Student: A phenylalanine sits in the C-terminal tail of this target, a bacterial TlpA family protein disulfide reductase. How does the starting minibinder meet it?

The target sequence is: MIESGNRVPDTRLLDRDGKRYALYDLLDRPTLVIVFKTTCSTCRLALPVYDRWRRYEPAVKVLAVSQDTPALTDGFYEDLGVGFETLYDEPPYAMSNAFGVIAVPSLALIEHGQVTWSGHGWVRAEAEELETLLATHAGRRPALVGADDLPVFKPG

The starting design is: MVSLSELKDELIKILKKNGYDNPVMTNEQLYKASIEVVKFKYDEKDDDYYVTEEDAEKLLKYMKEQMGVN

Computed backbone of the complex, before any changes:
Amino acid sequence: MIESGNRVPDTRLLDRDGKRYALYDLLDRPTLVIVFKTTCSTCRLALPVYDRWRRYEPAVKVLAVSQDTPALTDGFYEDLGVGFETLYDEPPYAMSNAFGVIAVPSLALIEHGQVTWSGHGWVRAEAEELETLLATHAGRRPALVGADDLPVFKPG
Amino acid sequence: MVSLSELKDELIKILKKNGYDNPVMTNEQLYKASIEVVKFKYDEKDDDYYVTEEDAEKLLKYMKEQMGVN
């Protein structure tokens, strides 16, 4: 994933109907981008946590980017009981490649076109850091920092 | 003494044996995940962290449990 301090590339993403969107047109506020795929066991663990972070909207937009089809993504969301605003980066994965995604889930917090936080896999301490940052943007207290009974580490 | 880098390499081997195709783990990730379980000693010359053999075994057992692998 692009490291903190770097500008994001302006890439294209698809909606569920195949309509193309320029990423820069979607970044009108601090935006947490979550890249995942439906066969990823670490994504299955992590996405329910990220779904709870939608509580920090509208101060921070939560935008999911699926590497799978809308149909597979819908099934994955149903299994997990989650729902995200979702765009698609299907093969040849132009957005994922431009962002340097090496493992999923991969996250980037983007502010003014620049990455201010990024990570991959599941590291509980990193998730706590990120939630604290999101809560600060929203002027709220973090709800789940240190409260989850989740593993301390699950690589992507 | 066992280094953080050696522990990472060993965990990657374990994950591959347990069905992970291409697990991705960094020293920073492992350090952050581990500091509540063991105390690391930093070595400036190697720019790496070290633990005792006993703590390395404890950490590996803990991480297997956390990751649900053998």

Tutor: All structures and outcomes here are model predictions, not experimental findings. That residue is target Phe153, and binder Leu11, Met25, Gln29, Leu30 and Met67 gather around it. The binder's third helix lies against target Val152, while binder Val24 rests on target Ile102, Ala103 and His120.

Student: Does Q29F improve, impair or maintain binding?

Tutor: It is predicted to impair it greatly. Binder Gln29, in helix 2, hydrogen-bonds to the backbone and side chain of target His120 and leans on Val123 and Phe153. Phenylalanine is bulkier and cannot make those bonds, which may explain why no reliable complex emerges.

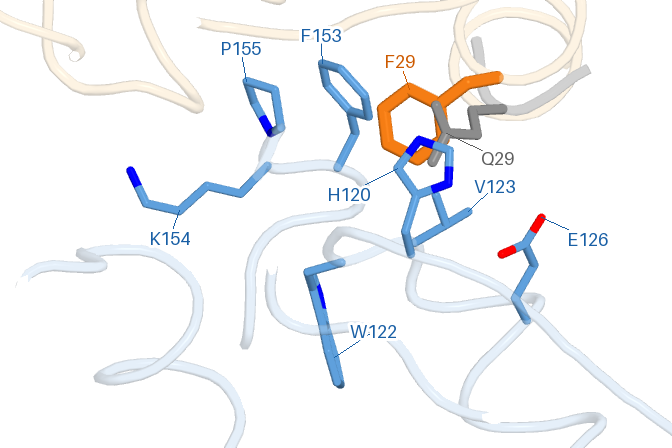
Q29F near target His120, Val123 and Phe153, with the old side chain gray, the new one orange and target residues blue. Only one of the repeated predictions is pictured each time, with dashes for its possible hydrogen bonds; the text goes by what most predictions agree on, which may be fewer bonds.

Student: Is Q29F/E36H an improvement over the starting design?

Tutor: No, it is a large predicted step backward. The binder's loop residue Glu36 only grazes target Arg124, and histidine there does not rescue a design carrying Phe29. Its placement remains uncertain.

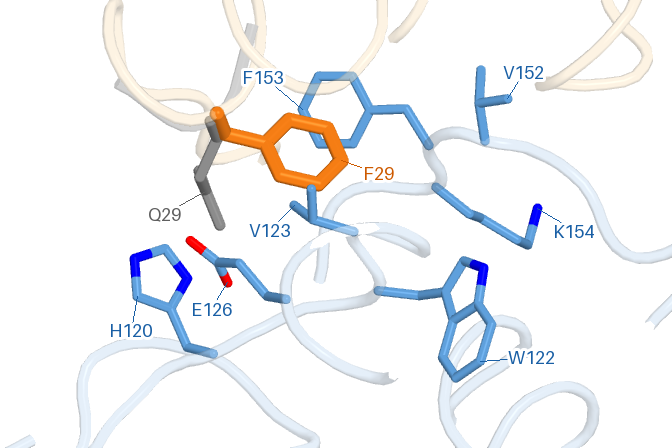
Q29F in the Q29F/E36H design, laid onto the earlier pose near target His120 and Val123.

Student: Would T26S/Q29F hurt the binder's grip?

Tutor: Yes, predicted binding is far weaker. Binder Thr26, in a loop, just brushes target His120, while Gln29's hydrogen-bonding amide is again missing. No convincing binding arrangement appears, and the starting design remains the current lead.

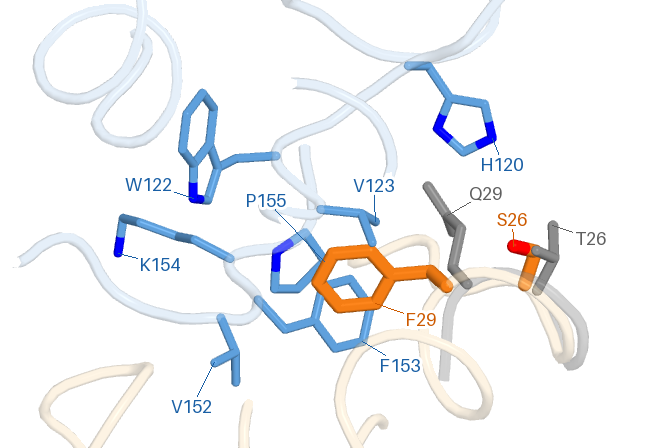
T26S/Q29F laid onto the earlier pose near target His120, Val123 and Phe153.

Student: What is your estimate for Q66N?

Tutor: It likely improves predicted binding. In helix 3, binder Gln66 touches target Pro151 and Val152 and hydrogen-bonds to the latter's backbone. The shorter Asn66 pairs with Val152 backbone to backbone, and binder Gly68 does likewise with Phe153. Binder Tyr20 gains contact with target Pro155 as Met67 loses it, and binder Ala33 leaves Val152. The tail may simply seat better. This design becomes the current lead.

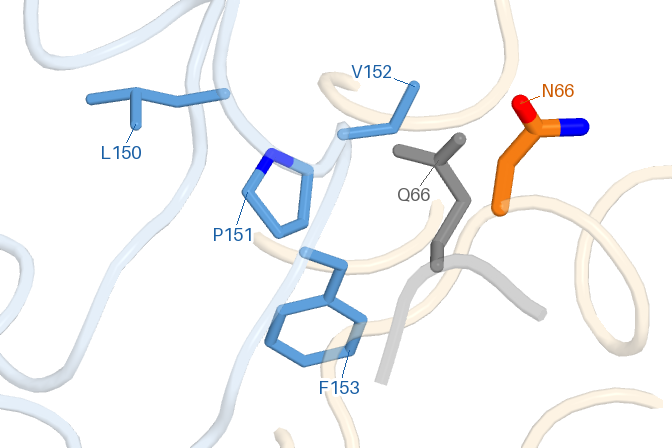
Q66N beside target Pro151, Val152 and Phe153.

Student: Is T26S/L59W an improvement over the current lead?

Tutor: Yes, a predicted improvement, and both mutations carry forward. Ser26 gives up the faint touch on target His120, and position 59, in helix 3, has no stable target contact before or after. Binder Pro23 now meets target Pro155, while Gln29 slips off Phe153. These contacts don't explain the gain or show which mutation supplies it.

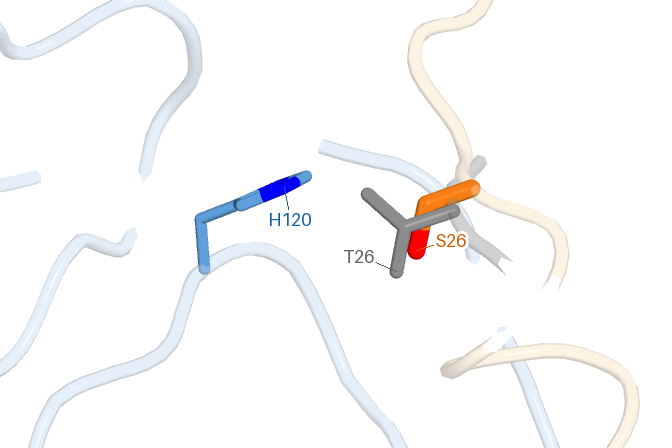
T26S near target His120.

Student: Would L11A/Q29R weaken the grip?

Tutor: Yes, severely, according to the prediction, which finds no dependable pose. Alanine shortens a binder side chain that reaches target Phe153, and arginine puts a long, charged group where Gln29 bonds to the His120 backbone. Either could be responsible.

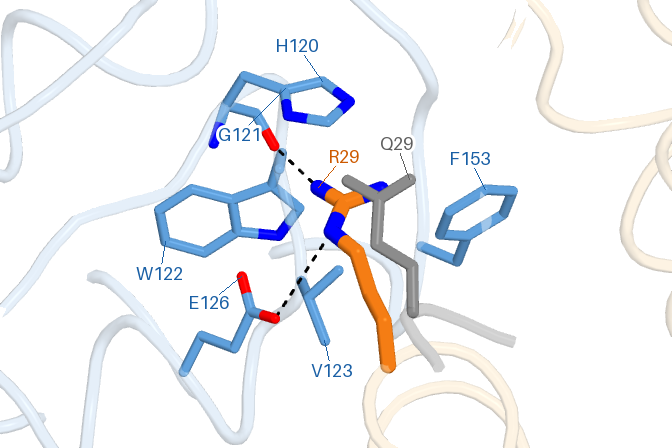
Q29R near target His120, Val123 and Phe153.

Student: Does Y20V/M67E improve, impair or maintain binding?

Tutor: It is expected to impair it greatly. Both are binder loop positions. Tyr20 hydrogen-bonds to target Lys154 and lies against Pro155, whereas valine does neither. Glu67 trades methionine's contact with Phe153 for a hydrogen bond to the Lys154 backbone. Binder Leu15 also leaves Pro155, and the backbone bonds of Asn66 and Gly68 vanish. Together the mutations seem to loosen the hold on the whole tail.

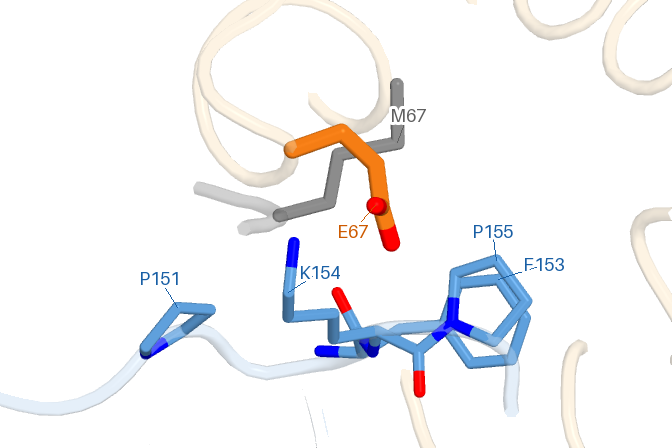
M67E beside target Phe153, Lys154 and Pro155.

Student: Is Y20A/L30F better than the current lead?

Tutor: No, it is computed to be far worse, with no trustworthy placement. Alanine lacks the ring and hydroxyl that Tyr20 offers target Pro155 and Lys154. In helix 2, phenylalanine may crowd the spot where Leu30 meets target Phe153. The two effects can't be separated.

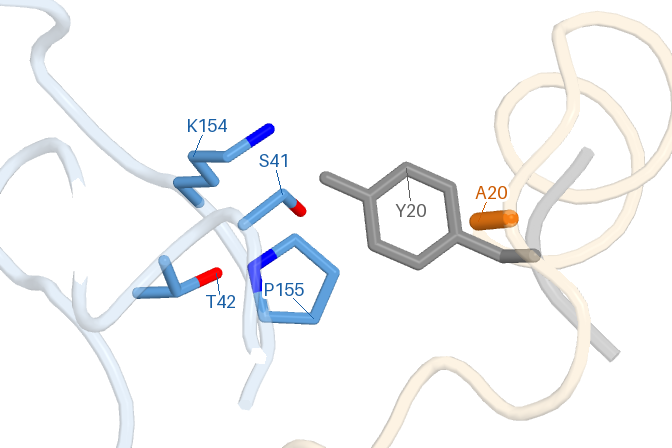
Y20A laid onto the earlier pose near target Lys154 and Pro155.

Student: Would L15T/L30E hurt binding?

Tutor: Yes, predicted binding falls sharply, and the binder finds no settled position. Leu15, in helix 1, rests on target Pro155, and Leu30 on Phe153. A small polar residue and a charged one plausibly suit those nonpolar rings less well, though neither is tested alone.

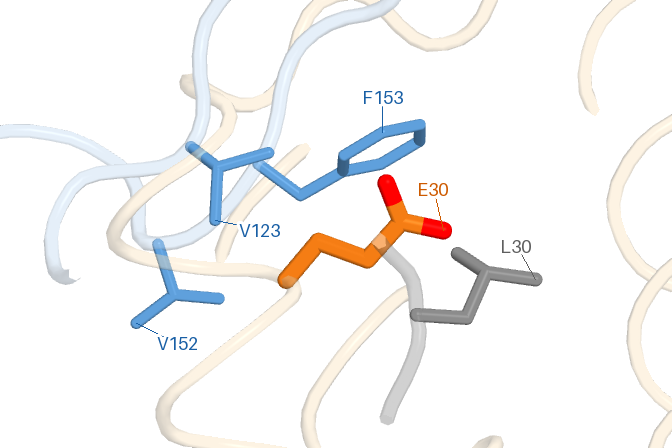
L30E laid onto the earlier pose near target Val123, Val152 and Phe153.

Student: How do you expect L15I/N66D to affect binding?

Tutor: It likely maintains predicted binding. Ile15 only skims target Pro155. Asp66 contacts Pro151 and Val152 and bonds to the Val152 backbone, much as glutamine does. The backbone pairing at positions 66 and 68 goes, but binder Gln29 gains Phe153, and Ala33 and Met63 gain Val152. Gains and losses may cancel, and the current lead stays.

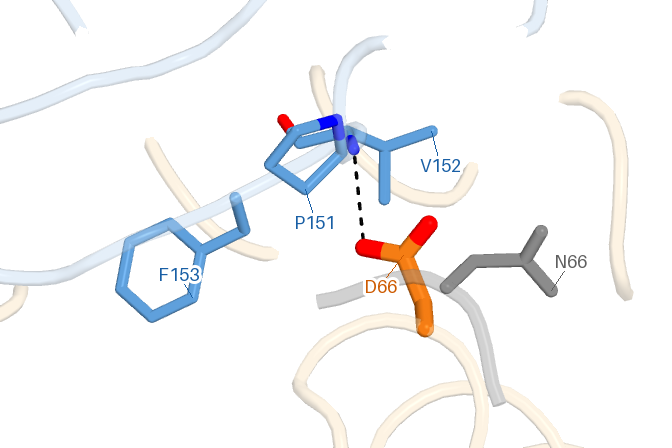
N66D beside target Pro151, Val152 and Phe153.

Student: Is L11I an improvement?

Tutor: Yes, the model favors it, and it joins the current lead. In helix 1, Leu11 sits against target Phe153, whereas Ile11 hardly reaches it. The contacts don't account for this gain.

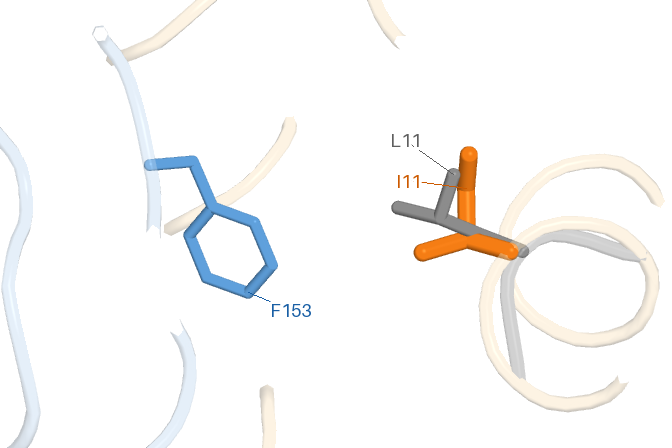
L11I near target Phe153.

Student: Would V69L loosen the binder's hold?

Tutor: No, predicted binding holds steady. Valine and leucine alike only graze target Lys154 from the binder's terminal loop, so the extra carbon apparently has little to do. Val69 stays.

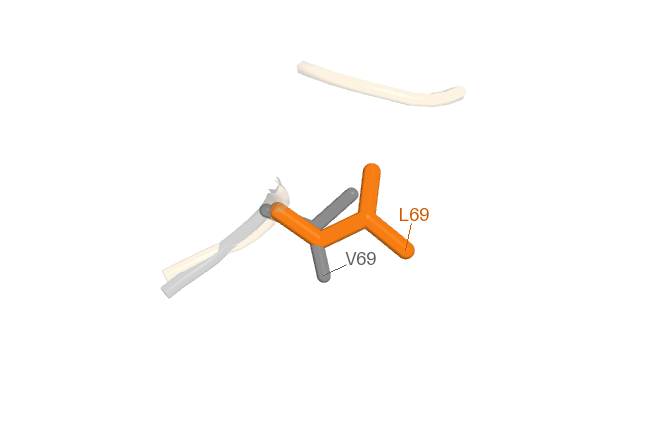
V69L, with no target residue close enough to be drawn.

Student: Does M67R improve, impair or maintain binding?

Tutor: It is predicted to impair it greatly, leaving the complex ill-defined. Binder Met67 lays a flexible, nonpolar side chain against target Phe153. Charge probably suits that spot poorly, which also fits the design containing Glu67.

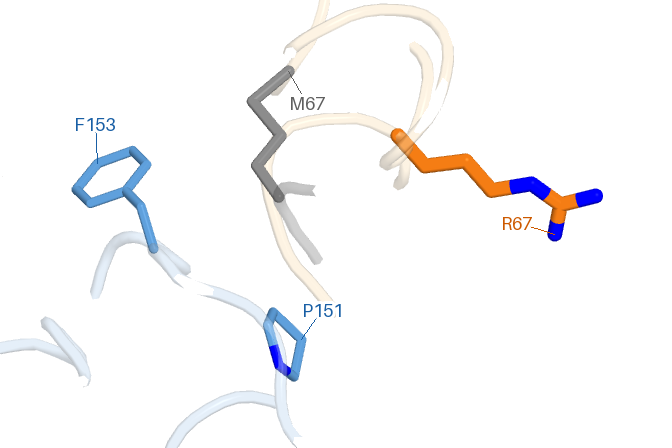
M67R laid onto the earlier pose near target Pro151 and Phe153.

Student: Does L30R improve on the current lead?

Tutor: No, it is a large predicted setback, without a credible bound pose. Binder Leu30 helps enclose target Phe153, and arginine would bring bulk and charge into that nonpolar space. Designs with glutamate or phenylalanine here also fare badly, albeit with other mutations, so both polarity and shape may matter.

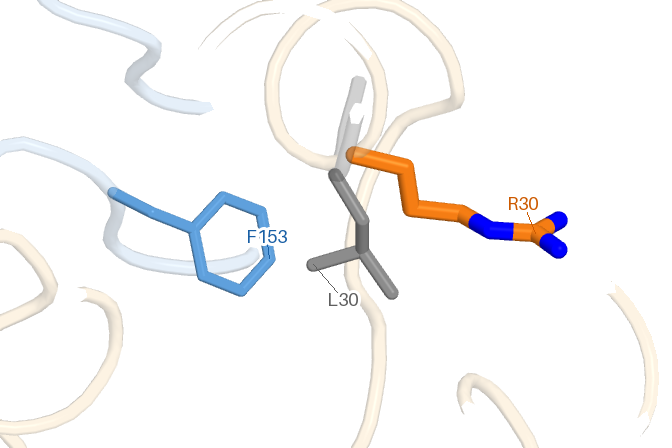
L30R laid onto the earlier pose near target Phe153.

Student: Would L15Y/N70D hurt the grip?

Tutor: No, it is predicted to improve it. Leu15 reaches only target Pro155, while tyrosine's broad ring spans Pro155 and Phe153. At the binder's end, Asp70 forms a salt bridge with target Lys154 in place of Asn70's backbone hydrogen bond. Binder Gln29 also regains Phe153. Either mutation could help, and both enter the current lead.

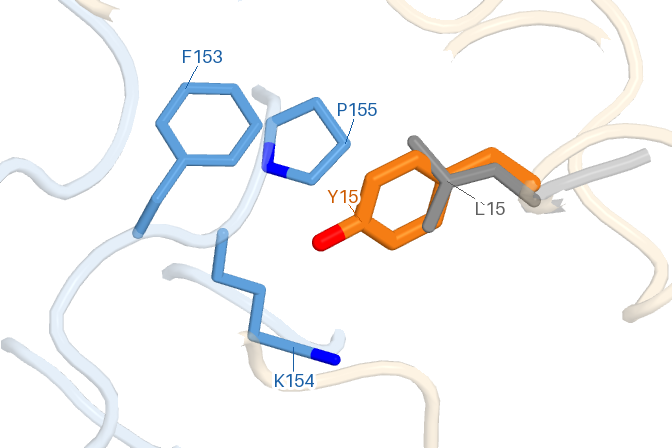
L15Y beside target Phe153, Lys154 and Pro155.

Student: What is your estimate for D70Y?

Tutor: It likely maintains computed binding. Tyr70 loses the salt bridge and merely brushes target Lys154, suggesting that this terminal charge pair adds little. Asp70 stays.

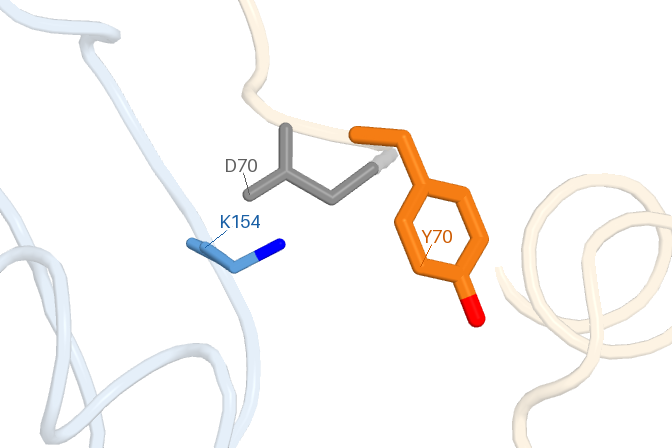
D70Y near target Lys154.

Student: Is V24I/D70A an improvement?

Tutor: No, it is predicted to be on par, so the current lead stands. In the binder's loop, Ile24 covers target Ile102 and Ala103 just as valine does. Ala70 swaps the salt bridge for a backbone hydrogen bond to Lys154. The charge again looks dispensable, which points indirectly to Tyr15 for the earlier gain.

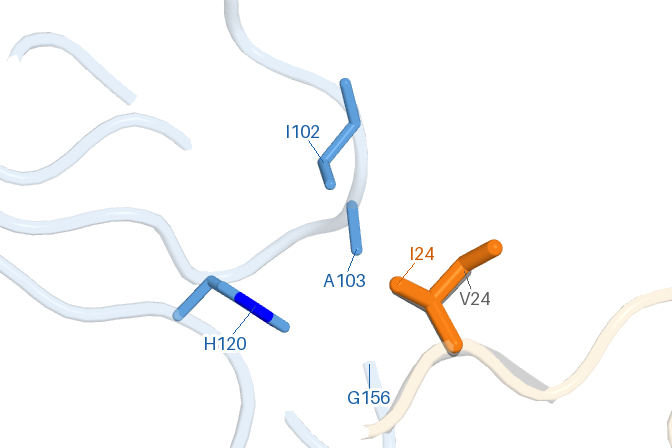
V24I near target Ile102, Ala103 and His120.

Student: Would M63P weaken binding?

Tutor: Yes, modelled binding is far weaker. Binder Met63 touches target Val152 and Phe153, while proline keeps no lasting contact and probably distorts helix 3. Binder Tyr62 and Asn66 stop packing against Val152, and Leu30 leaves Phe153. New contacts from binder Tyr15 and Ala33 to Phe153, and a salt bridge from Glu36 to target Arg124, don't compensate.

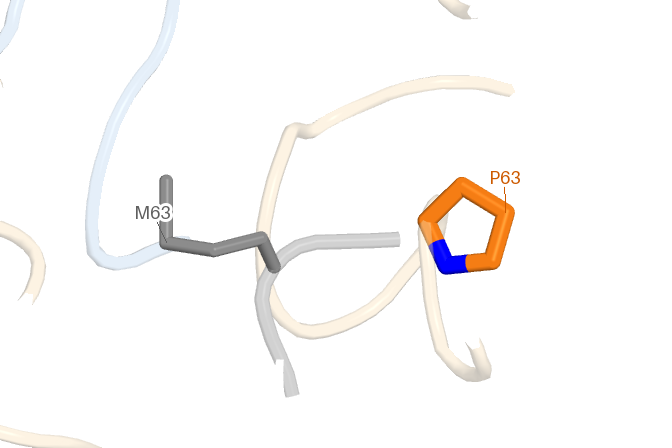
M63P, with the old binder laid onto the new pose and no target residue close enough to be drawn.

Student: Which design is best overall?

Tutor: The one carrying L11I/L15Y/T26S/L59W/Q66N/N70D. It is predicted to be far better than the start, with a confidently modelled interface.

Its sequence is: MVSLSELKDEIIKIYKKNGYDNPVMSNEQLYKASIEVVKFKYDEKDDDYYVTEEDAEKWLKYMKENMGVD

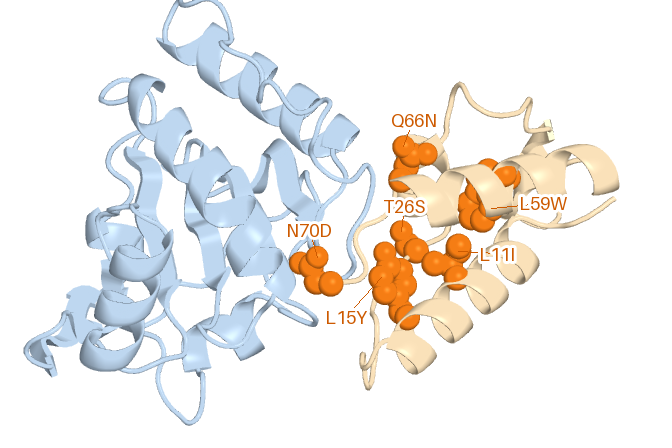
The final complex, with the target pale blue, the binder pale orange and side chains that differ from the start as orange spheres.

Student: So what does this target want from a binder?

Tutor: The predictions favor a mostly nonpolar cradle for its tail. Binder Tyr15, Met25, Leu30, Met63 and Met67 surround target Phe153. The rings of Tyr15 and Tyr20 cover Pro155, with Tyr20 also hydrogen-bonding to Lys154. An intact helix 3 meets Val152, and Asn66 and Gly68 pair with the tail's backbone.

Beside that cradle, they favor glutamine at binder position 29, bonded to the backbone of target His120, and isoleucine over leucine at 11. Binder Lys32 forms salt bridges with target Glu126 and Glu129, though no mutation tests their worth. Positions 24 and 69 tolerate similar nonpolar residues, and 70 accepts quite different ones.

The predictions argue against charge at 30 or 67, proline at 63 and phenylalanine at 29. Less certainly, since these come paired with other mutations, they also disfavor arginine at 29 and small side chains at 20.